Interviewer: The target is a peptidase from Actinomycetes: MATRAEAFDDLVADTAQRFRGVLGKRWAGIEFAVEDVPPSDPAGWEDAVPLARLWPAQGPLPARIVVYRRPIETIVRGGDHVELVHEVMVEQVALLLGVDPDEVDPDRR

The starting design is a 68-residue minibinder: SERKLNFPGLNLYREDKFEPEEVERFVHAMIRKEARYAKKNGVSDAELEAFKAEFYAYLEEIRREAAQ

Here is the predicted structure of the unmutated complex.
């Protein structure tokens, strides 16, 4: 019996695997992460809570795509997470590659 | 601290541990956002209070775990 957090992690894993082809050689050097609560940003957050974030590669540090569970669950209001998780991850992969999201989305290319 | 999840061929990590102060700031941000949404979209006061109660219950759970 999977918890909600475990089910969310499985969804992120399944979604990430769909980008393996478009990421090509970059795949092995990319980290994905789930964080239940996004980090605090006193300067910017009173009106927006992030759903995901890209940390570009910096020297020896790999590029990292982070998905935030609690904000996503709130937006879907008890509904299905699959489409929103897909959309937020497409956006981060597109930012990483410097291309239009439509060029990355496995469902739309 | 984060831990690596076991998915073959995939570098996926999870962070479960958050400081109560960090969670408190998150909870307040979510409540402020929902209050603005409620005003714009006609969410009742009762619905907004239920939303707040859920997030404060989450914060209370985090505080309880930190006190152990």
């Amino acid at each position: 019996m999977a918890t909600r957090a475990e089910a969310f992690d499985d969804l992120v894993a399944d979604t990430a695997q769909r980008f393996r082809g478009v990421l090509g050689k970059r795949w092995a050097g990319i980290e994905f992460a789930v964080e239940d609560v996004p980090p605090s940003d006193p300067a910017g957050w009173e009106d927006a809570v992030p759903l995901a974030r890209l940390w570009p590669a910096q020297g020896p540090l790999p590029a990292r795509i982070v998905v935030y569970r609690r904000p996503i669950e709130t937006i879907v209001r008890g509904g299905d997470h699959v489409e929103l998780v897909h959309e937020v991850m497409v956006e981060q992969v597109a930012l990483l590659l410097g291309v239009d999201p439509d060029e990355v989305d496995p469902d739309r290319r | 601290s984060e831990r690596k999840l076991n998915f073959p061929g995939l570098n996926l990590y999870r962070e479960d541990k958050f400081e109560p102060e960090e969670v408190e700031r998150f909870v307040h941000a979510m409540i402020r956002k929902e209050a603005r949404y409620a005003k714009k979209n006609g969410v009742s006061d009762a619905e907004l209070e239920a939303f707040k109660a859920e997030f404060y219950a989450y914060l209370e759970e985090i505080r309880r775990e930190a006190a152990q």

How do they meet?

Designer: The binder's second strand pairs with a target strand at Phe32 and Val34, while nearby binder side chains lie against the target helix carrying Asp9 and Ala13. The binder's helices cover a second patch around target Val37, Val49, Arg70 and Thr74. All structures and binding changes here are computed predictions, not laboratory measurements.

Interviewer: What does the mutant Y13F+F55Q do?

Designer: The predicted effect is positive, and it becomes the working design. Binder Phe13 keeps the strand pairing that tyrosine had. In the second helix, Gln55 hydrogen-bonds to target Thr74, where phenylalanine only packed, and binder Glu54 gains salt bridges to target Arg4 and Arg70. A polar partner may suit the threonine, though neither change is tested alone.

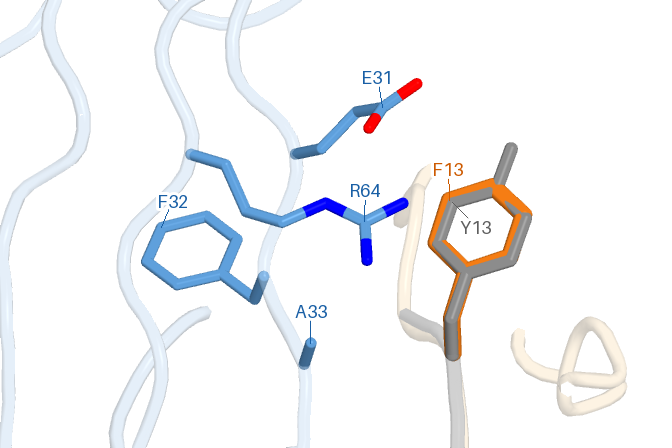
Y13F near target Glu31 and Phe32, with the old side chain gray, the new one orange and target residues blue. Here and below, any dashes link polar atoms that lie close in one sampled model; a bond that most other predictions lack is treated as absent in the text.

Interviewer: What about E54R, in that second helix?

Designer: Its predicted effect is strongly negative. The glutamate paired with target Arg4 and Arg70, and the mutant has no reliable placement on the target. Putting a positive charge beside those arginines probably turns attraction into repulsion.

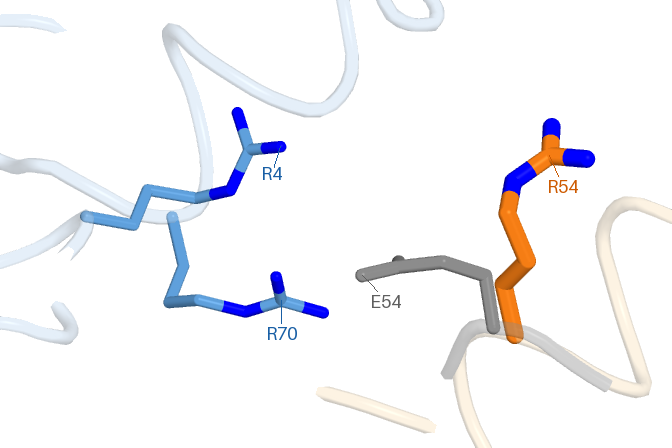
E54R with target Arg4 and Arg70.

Interviewer: And E22N+F26G, in the first helix?

Designer: Strongly negative in the prediction, with no dependable bound structure. Binder Glu22 only grazed the target, but Phe26 nestled among target Val37, Pro38, Trp45, Arg70 and Pro71. Losing that ring is the likelier cause, especially as glycine also tends to loosen helices.

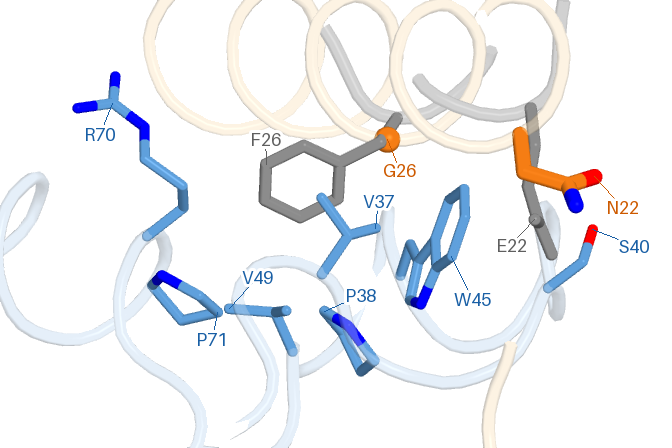
E22N+F26G overlaid on the earlier pose, near target Val37, Pro38, Trp45 and Pro71.

Interviewer: How does P8W+L12E+E54Y fare?

Designer: The predicted effect is large and negative, leaving the binding mode uncertain. Binder Pro8 was peripheral, but Leu12 lay against target Ala13, Phe32 and Ala33, a nonpolar surface ill suited to glutamate. Tyrosine also removes the charge that binder Glu54 offered the target's arginines. Either could account for the drop.

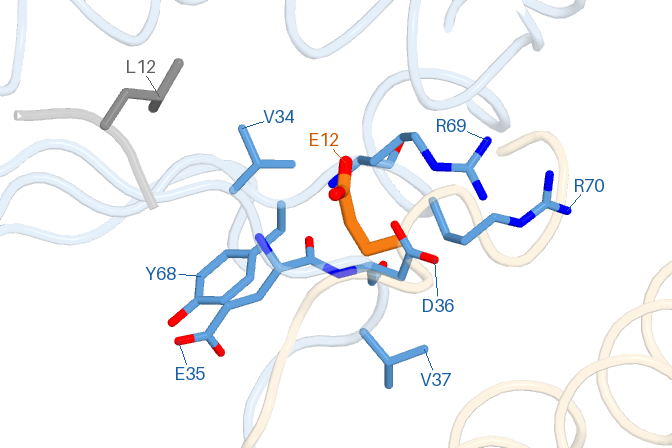
L12E overlaid on the earlier pose, with target Val34, Glu35, Asp36 and Arg69.

Interviewer: What happens with L12D+F26M?

Designer: Again the predicted effect is strongly negative, and no trustworthy complex emerges. Aspartate brings a charge to binder Leu12's nonpolar site, while flexible methionine replaces the broad ring of Phe26. Since both come together, I cannot say whether methionine alone would be tolerated.

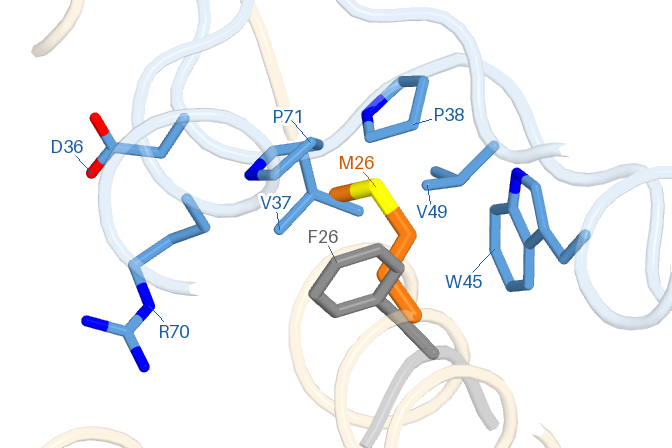
F26M overlaid on the earlier pose, near target Val37, Trp45, Val49 and Pro71.

Interviewer: And P8K+R14N+M30N?

Designer: That has a strongly negative predicted effect. Binder Arg14, on the pairing strand, bridged target Asp9 and Asp36, and Met30, in the first helix, rested on target Val49 and Thr74. Asparagine offers neither the charge nor the nonpolar reach, which may explain the loss, but the mutant's own contacts are too uncertain to read.

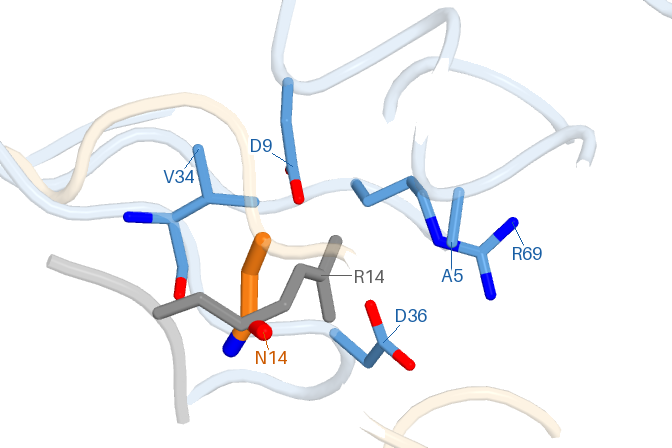
R14N overlaid on the earlier pose, with target Asp9, Asp36 and Arg69.

Interviewer: What does Y58S do by itself?

Designer: Its predicted effect is sharply negative. From the binder's second helix, Tyr58 hydrogen-bonded to target Asp36 and leaned on Asp36, Val37 and Arg70. With serine, the binder has no convincing position. Serine keeps a hydroxyl, so the ring's bulk and reach seem to matter.

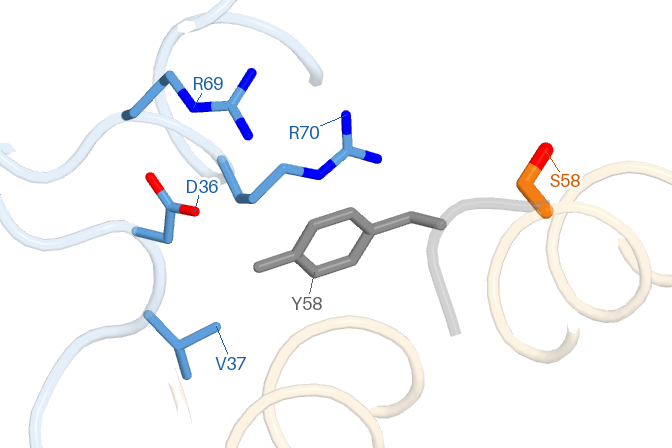
Y58S overlaid on the earlier pose, near target Asp36, Val37 and Arg70.

Interviewer: How about L5H+M30F+F51H?

Designer: The prediction is strongly negative, with the docking unresolved. Binder Leu5 touched target Asp9, while Met30 and Phe51 both met target Thr74. A rigid ring may not fit where methionine did, and the histidines make two packing positions more polar, but the contributions cannot be separated.

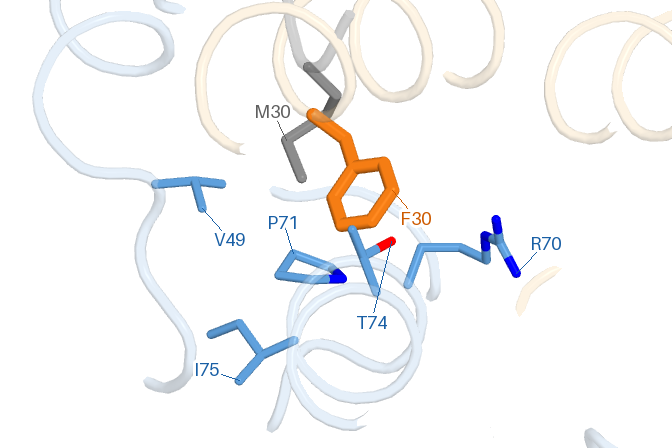
M30F overlaid on the earlier pose, near target Val49, Pro71 and Thr74.

Interviewer: What comes of N11A+E22K?

Designer: A large negative predicted effect. Binder Asn11 hydrogen-bonded to the backbone of target Ala28 and Phe32, whereas alanine hardly reaches Phe32. That target residue now pairs with binder Leu12 instead of positions 11 and 13, suggesting a slipped strand. Binder Lys22 gains hydrogen bonds to the backbone of target Val37 and Pro38, apparently too little to compensate.

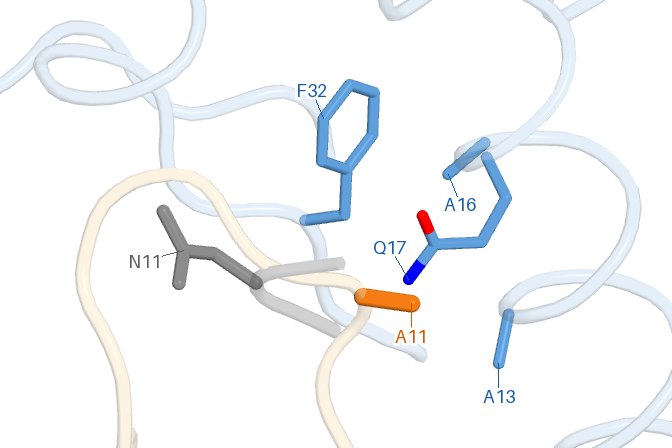
N11A with the old binder overlaid on the new pose, near target Ala13, Gln17 and Phe32.

Interviewer: And Q55M?

Designer: The predicted effect is negative, so glutamine stays. Methionine loses the hydrogen bond to target Thr74 and finds no lasting contact. The links from binder Glu54 to target Arg70 and from the Tyr58 hydroxyl to target Asp36 also go. Glutamine may help seat this helix.

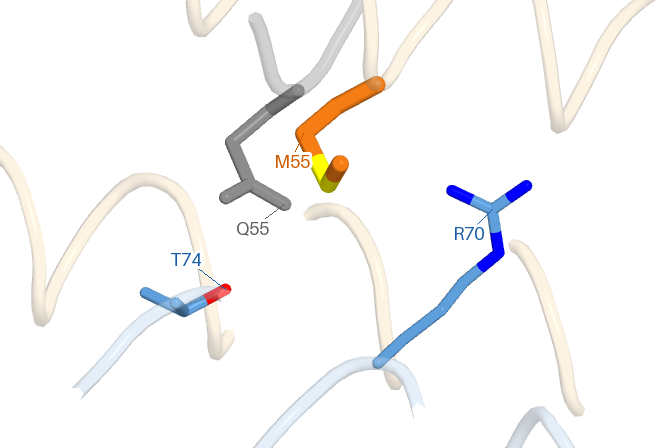
Q55M beside target Arg70 and Thr74.

Interviewer: What about K33Q, in the first helix?

Designer: Here the predicted effect is positive, and the change joins the working design. Lysine merely brushed the target from Trp45 to Ala48, whereas glutamine hydrogen-bonds to the backbone of target Val49. Binder Phe26 regains packing on that valine, and Arg36 reaches the backbone of target Asp47. Salt bridges to target Glu46 and Arg4 disappear, so a well-placed neutral amide seems worth more here.

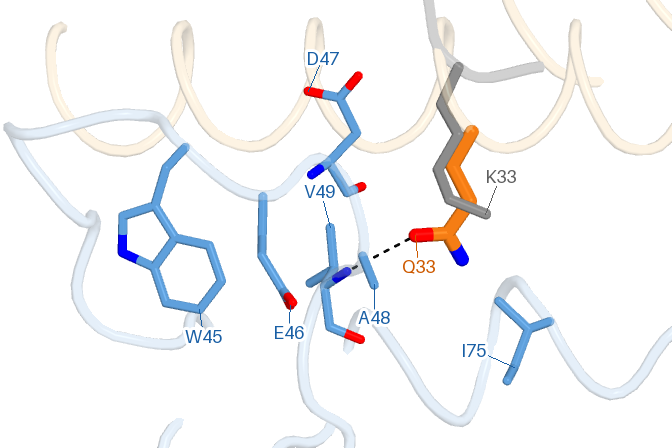
K33Q with target Trp45, Glu46, Asp47, Ala48 and Val49.

Interviewer: How does L5S+F7Q+E34W compare with that?

Designer: It is strongly negative in the prediction, with no credible bound arrangement. Binder loop residues Leu5 and Phe7 covered target Asp9, Asp10 and Ala13, and polar replacements probably pack less well. Tryptophan also cannot make the salt bridge from binder Glu34 to target Arg77.

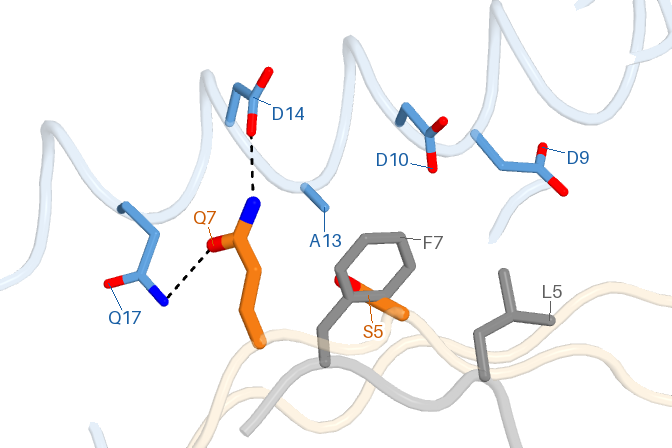
L5S+F7Q near target Asp9, Asp10 and Ala13.

Interviewer: And R14H+Y58D?

Designer: The predicted effect is heavily negative. Binder His14 hydrogen-bonds to target Asp9 but lacks arginine's salt bridges to Asp9 and Asp36. Binder Asp58 gives up tyrosine's packing on target Val37 and Arg70. That agrees with Y58S, although both changes may contribute.

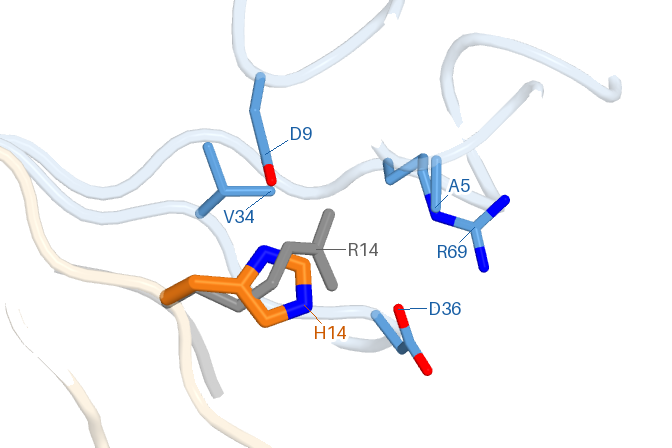
R14H with target Asp9, Asp36 and Arg69.

Interviewer: What does N11L+R14Y+F51Q give?

Designer: A strongly negative predicted effect, without a placement I can interpret. Leucine cannot make binder Asn11's side-chain hydrogen bond, tyrosine lacks Arg14's charge, and glutamine removes Phe51's ring from target Thr74. Each is a plausible cost.

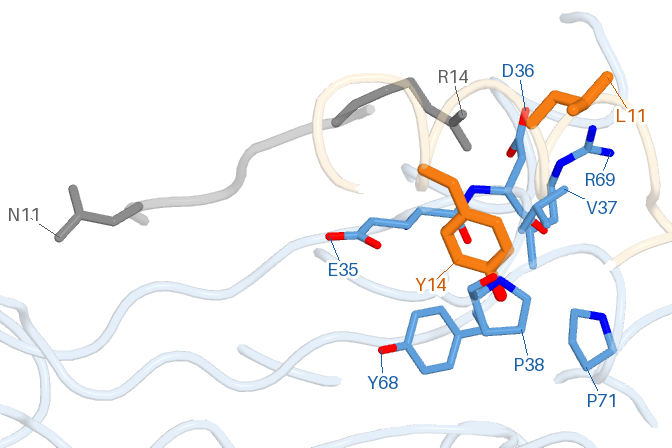
N11L+R14Y overlaid on the earlier pose, with target Glu35, Asp36, Val37 and Arg69.

Interviewer: How about L5K+F18E+E22I?

Designer: Its predicted effect is negative. Binder Lys5 adds a salt bridge to target Asp9, and Ile22 only skims the surface. But the binder's loop residue Phe18 lay across target Glu35, Asp36 and Val37, where glutamate holds no stable contact. That acidic stretch probably repels it.

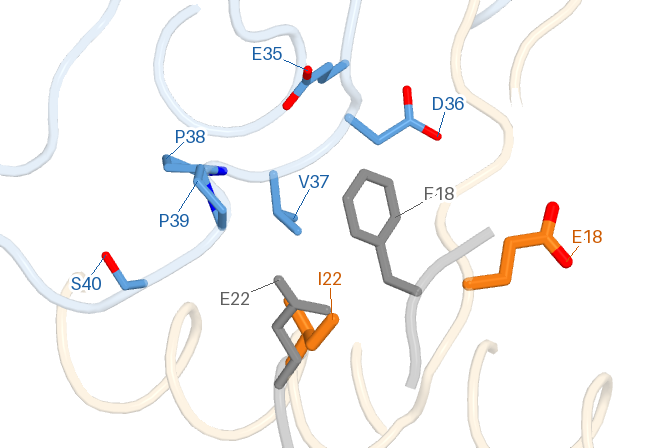
F18E+E22I along target Glu35 through Ser40.

Interviewer: And E15K, on the pairing strand?

Designer: The predicted effect is about neutral, and the change is not kept. Lysine preserves the backbone pairing with target Val34 and the packing on Glu35, though the backbone bond to Asp36 goes. Charge appears to matter little here, despite the acidic neighbours.

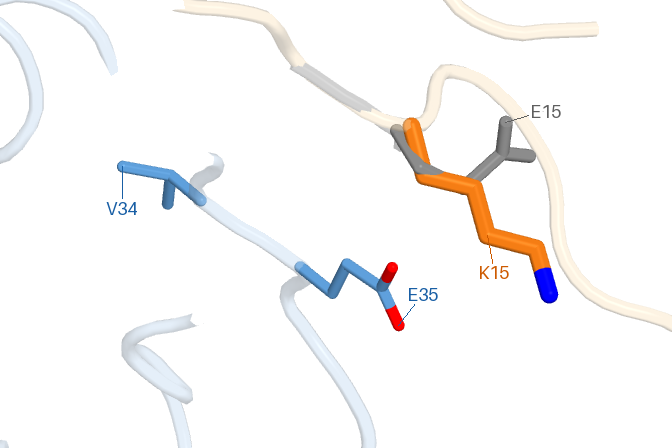
E15K beside target Val34 and Glu35.

Interviewer: What happens with F13Y+E15A+F18P?

Designer: The predicted effect is positive, and all three enter the working design. Binder Tyr13 and Ala15 keep pairing with the target strand, Pro18 sits on target Asp36 and Val37, and Asn11 adds a hydrogen bond to the backbone of target Ile30. Other contacts go, including binder Glu54's bridge to target Arg70, so contacts do not clearly explain the gain. Proline might stiffen the loop.

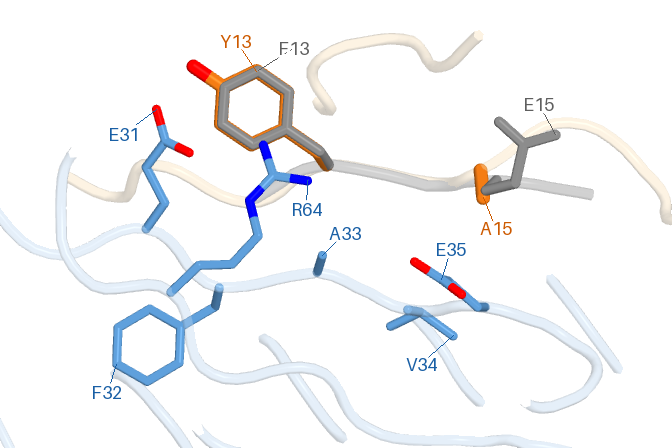
F13Y+E15A along target Glu31 through Glu35.

Interviewer: And G9M, in the loop before that strand?

Designer: Essentially neutral in the prediction, so glycine stays. Either residue hydrogen-bonds to target Trp27 through its own backbone, which may be why adding a side chain makes little difference.

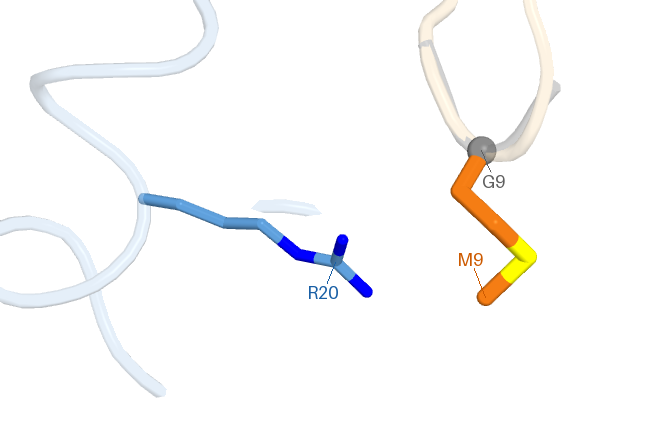
G9M near target Arg20.

Interviewer: Which design ranks best overall?

Designer: The one carrying E15A+F18P+K33Q+F55Q, with position 13 back at tyrosine. Against the start, its predicted effect is strongly positive, and its interface is modelled with confidence. Its sequence is: SERKLNFPGLNLYRADKPEPEEVERFVHAMIRQEARYAKKNGVSDAELEAFKAEQYAYLEEIRREAAQ

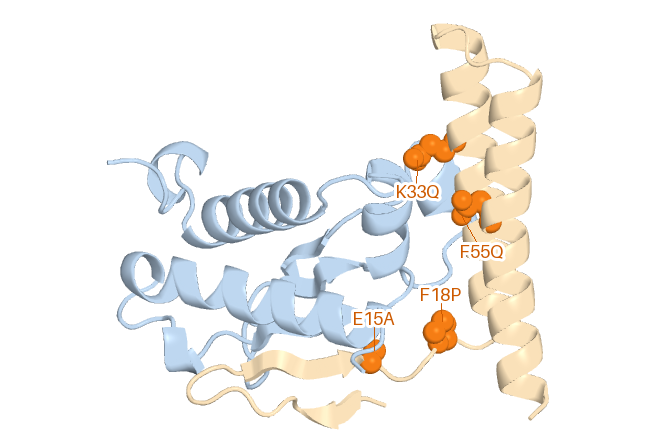
The whole final complex, with the target pale blue, the binder pale orange and side chains that differ from the start as orange spheres.

Interviewer: So what does this target want from a binder?

Designer: The predictions favor a strand paired with target Phe32 and Val34, carrying a hydrogen-bonding Asn11, a nonpolar Leu12 and a positive Arg14 between target Asp9 and Asp36. Binder Leu5, Phe7 and Leu10 supply packing alongside. On the binder's helices, they favor aromatic Phe26 and Tyr58 near target Arg70, nonpolar Met30 and Phe51 at target Thr74, and an acidic Glu54, which ends up paired with target Arg77. Glutamine suits binder positions 33 and 55, although Gln55's hydrogen bond is not evident in the final model.

Single changes support the choices at binder positions 33, 54, 55 and 58, and show some tolerance at 9 and 15; the rest is inferred from contacts and combined changes. The predictions argue against acids at binder positions 12 and 18, a positive charge at 54, and small side chains in place of the rings at 26 and 58.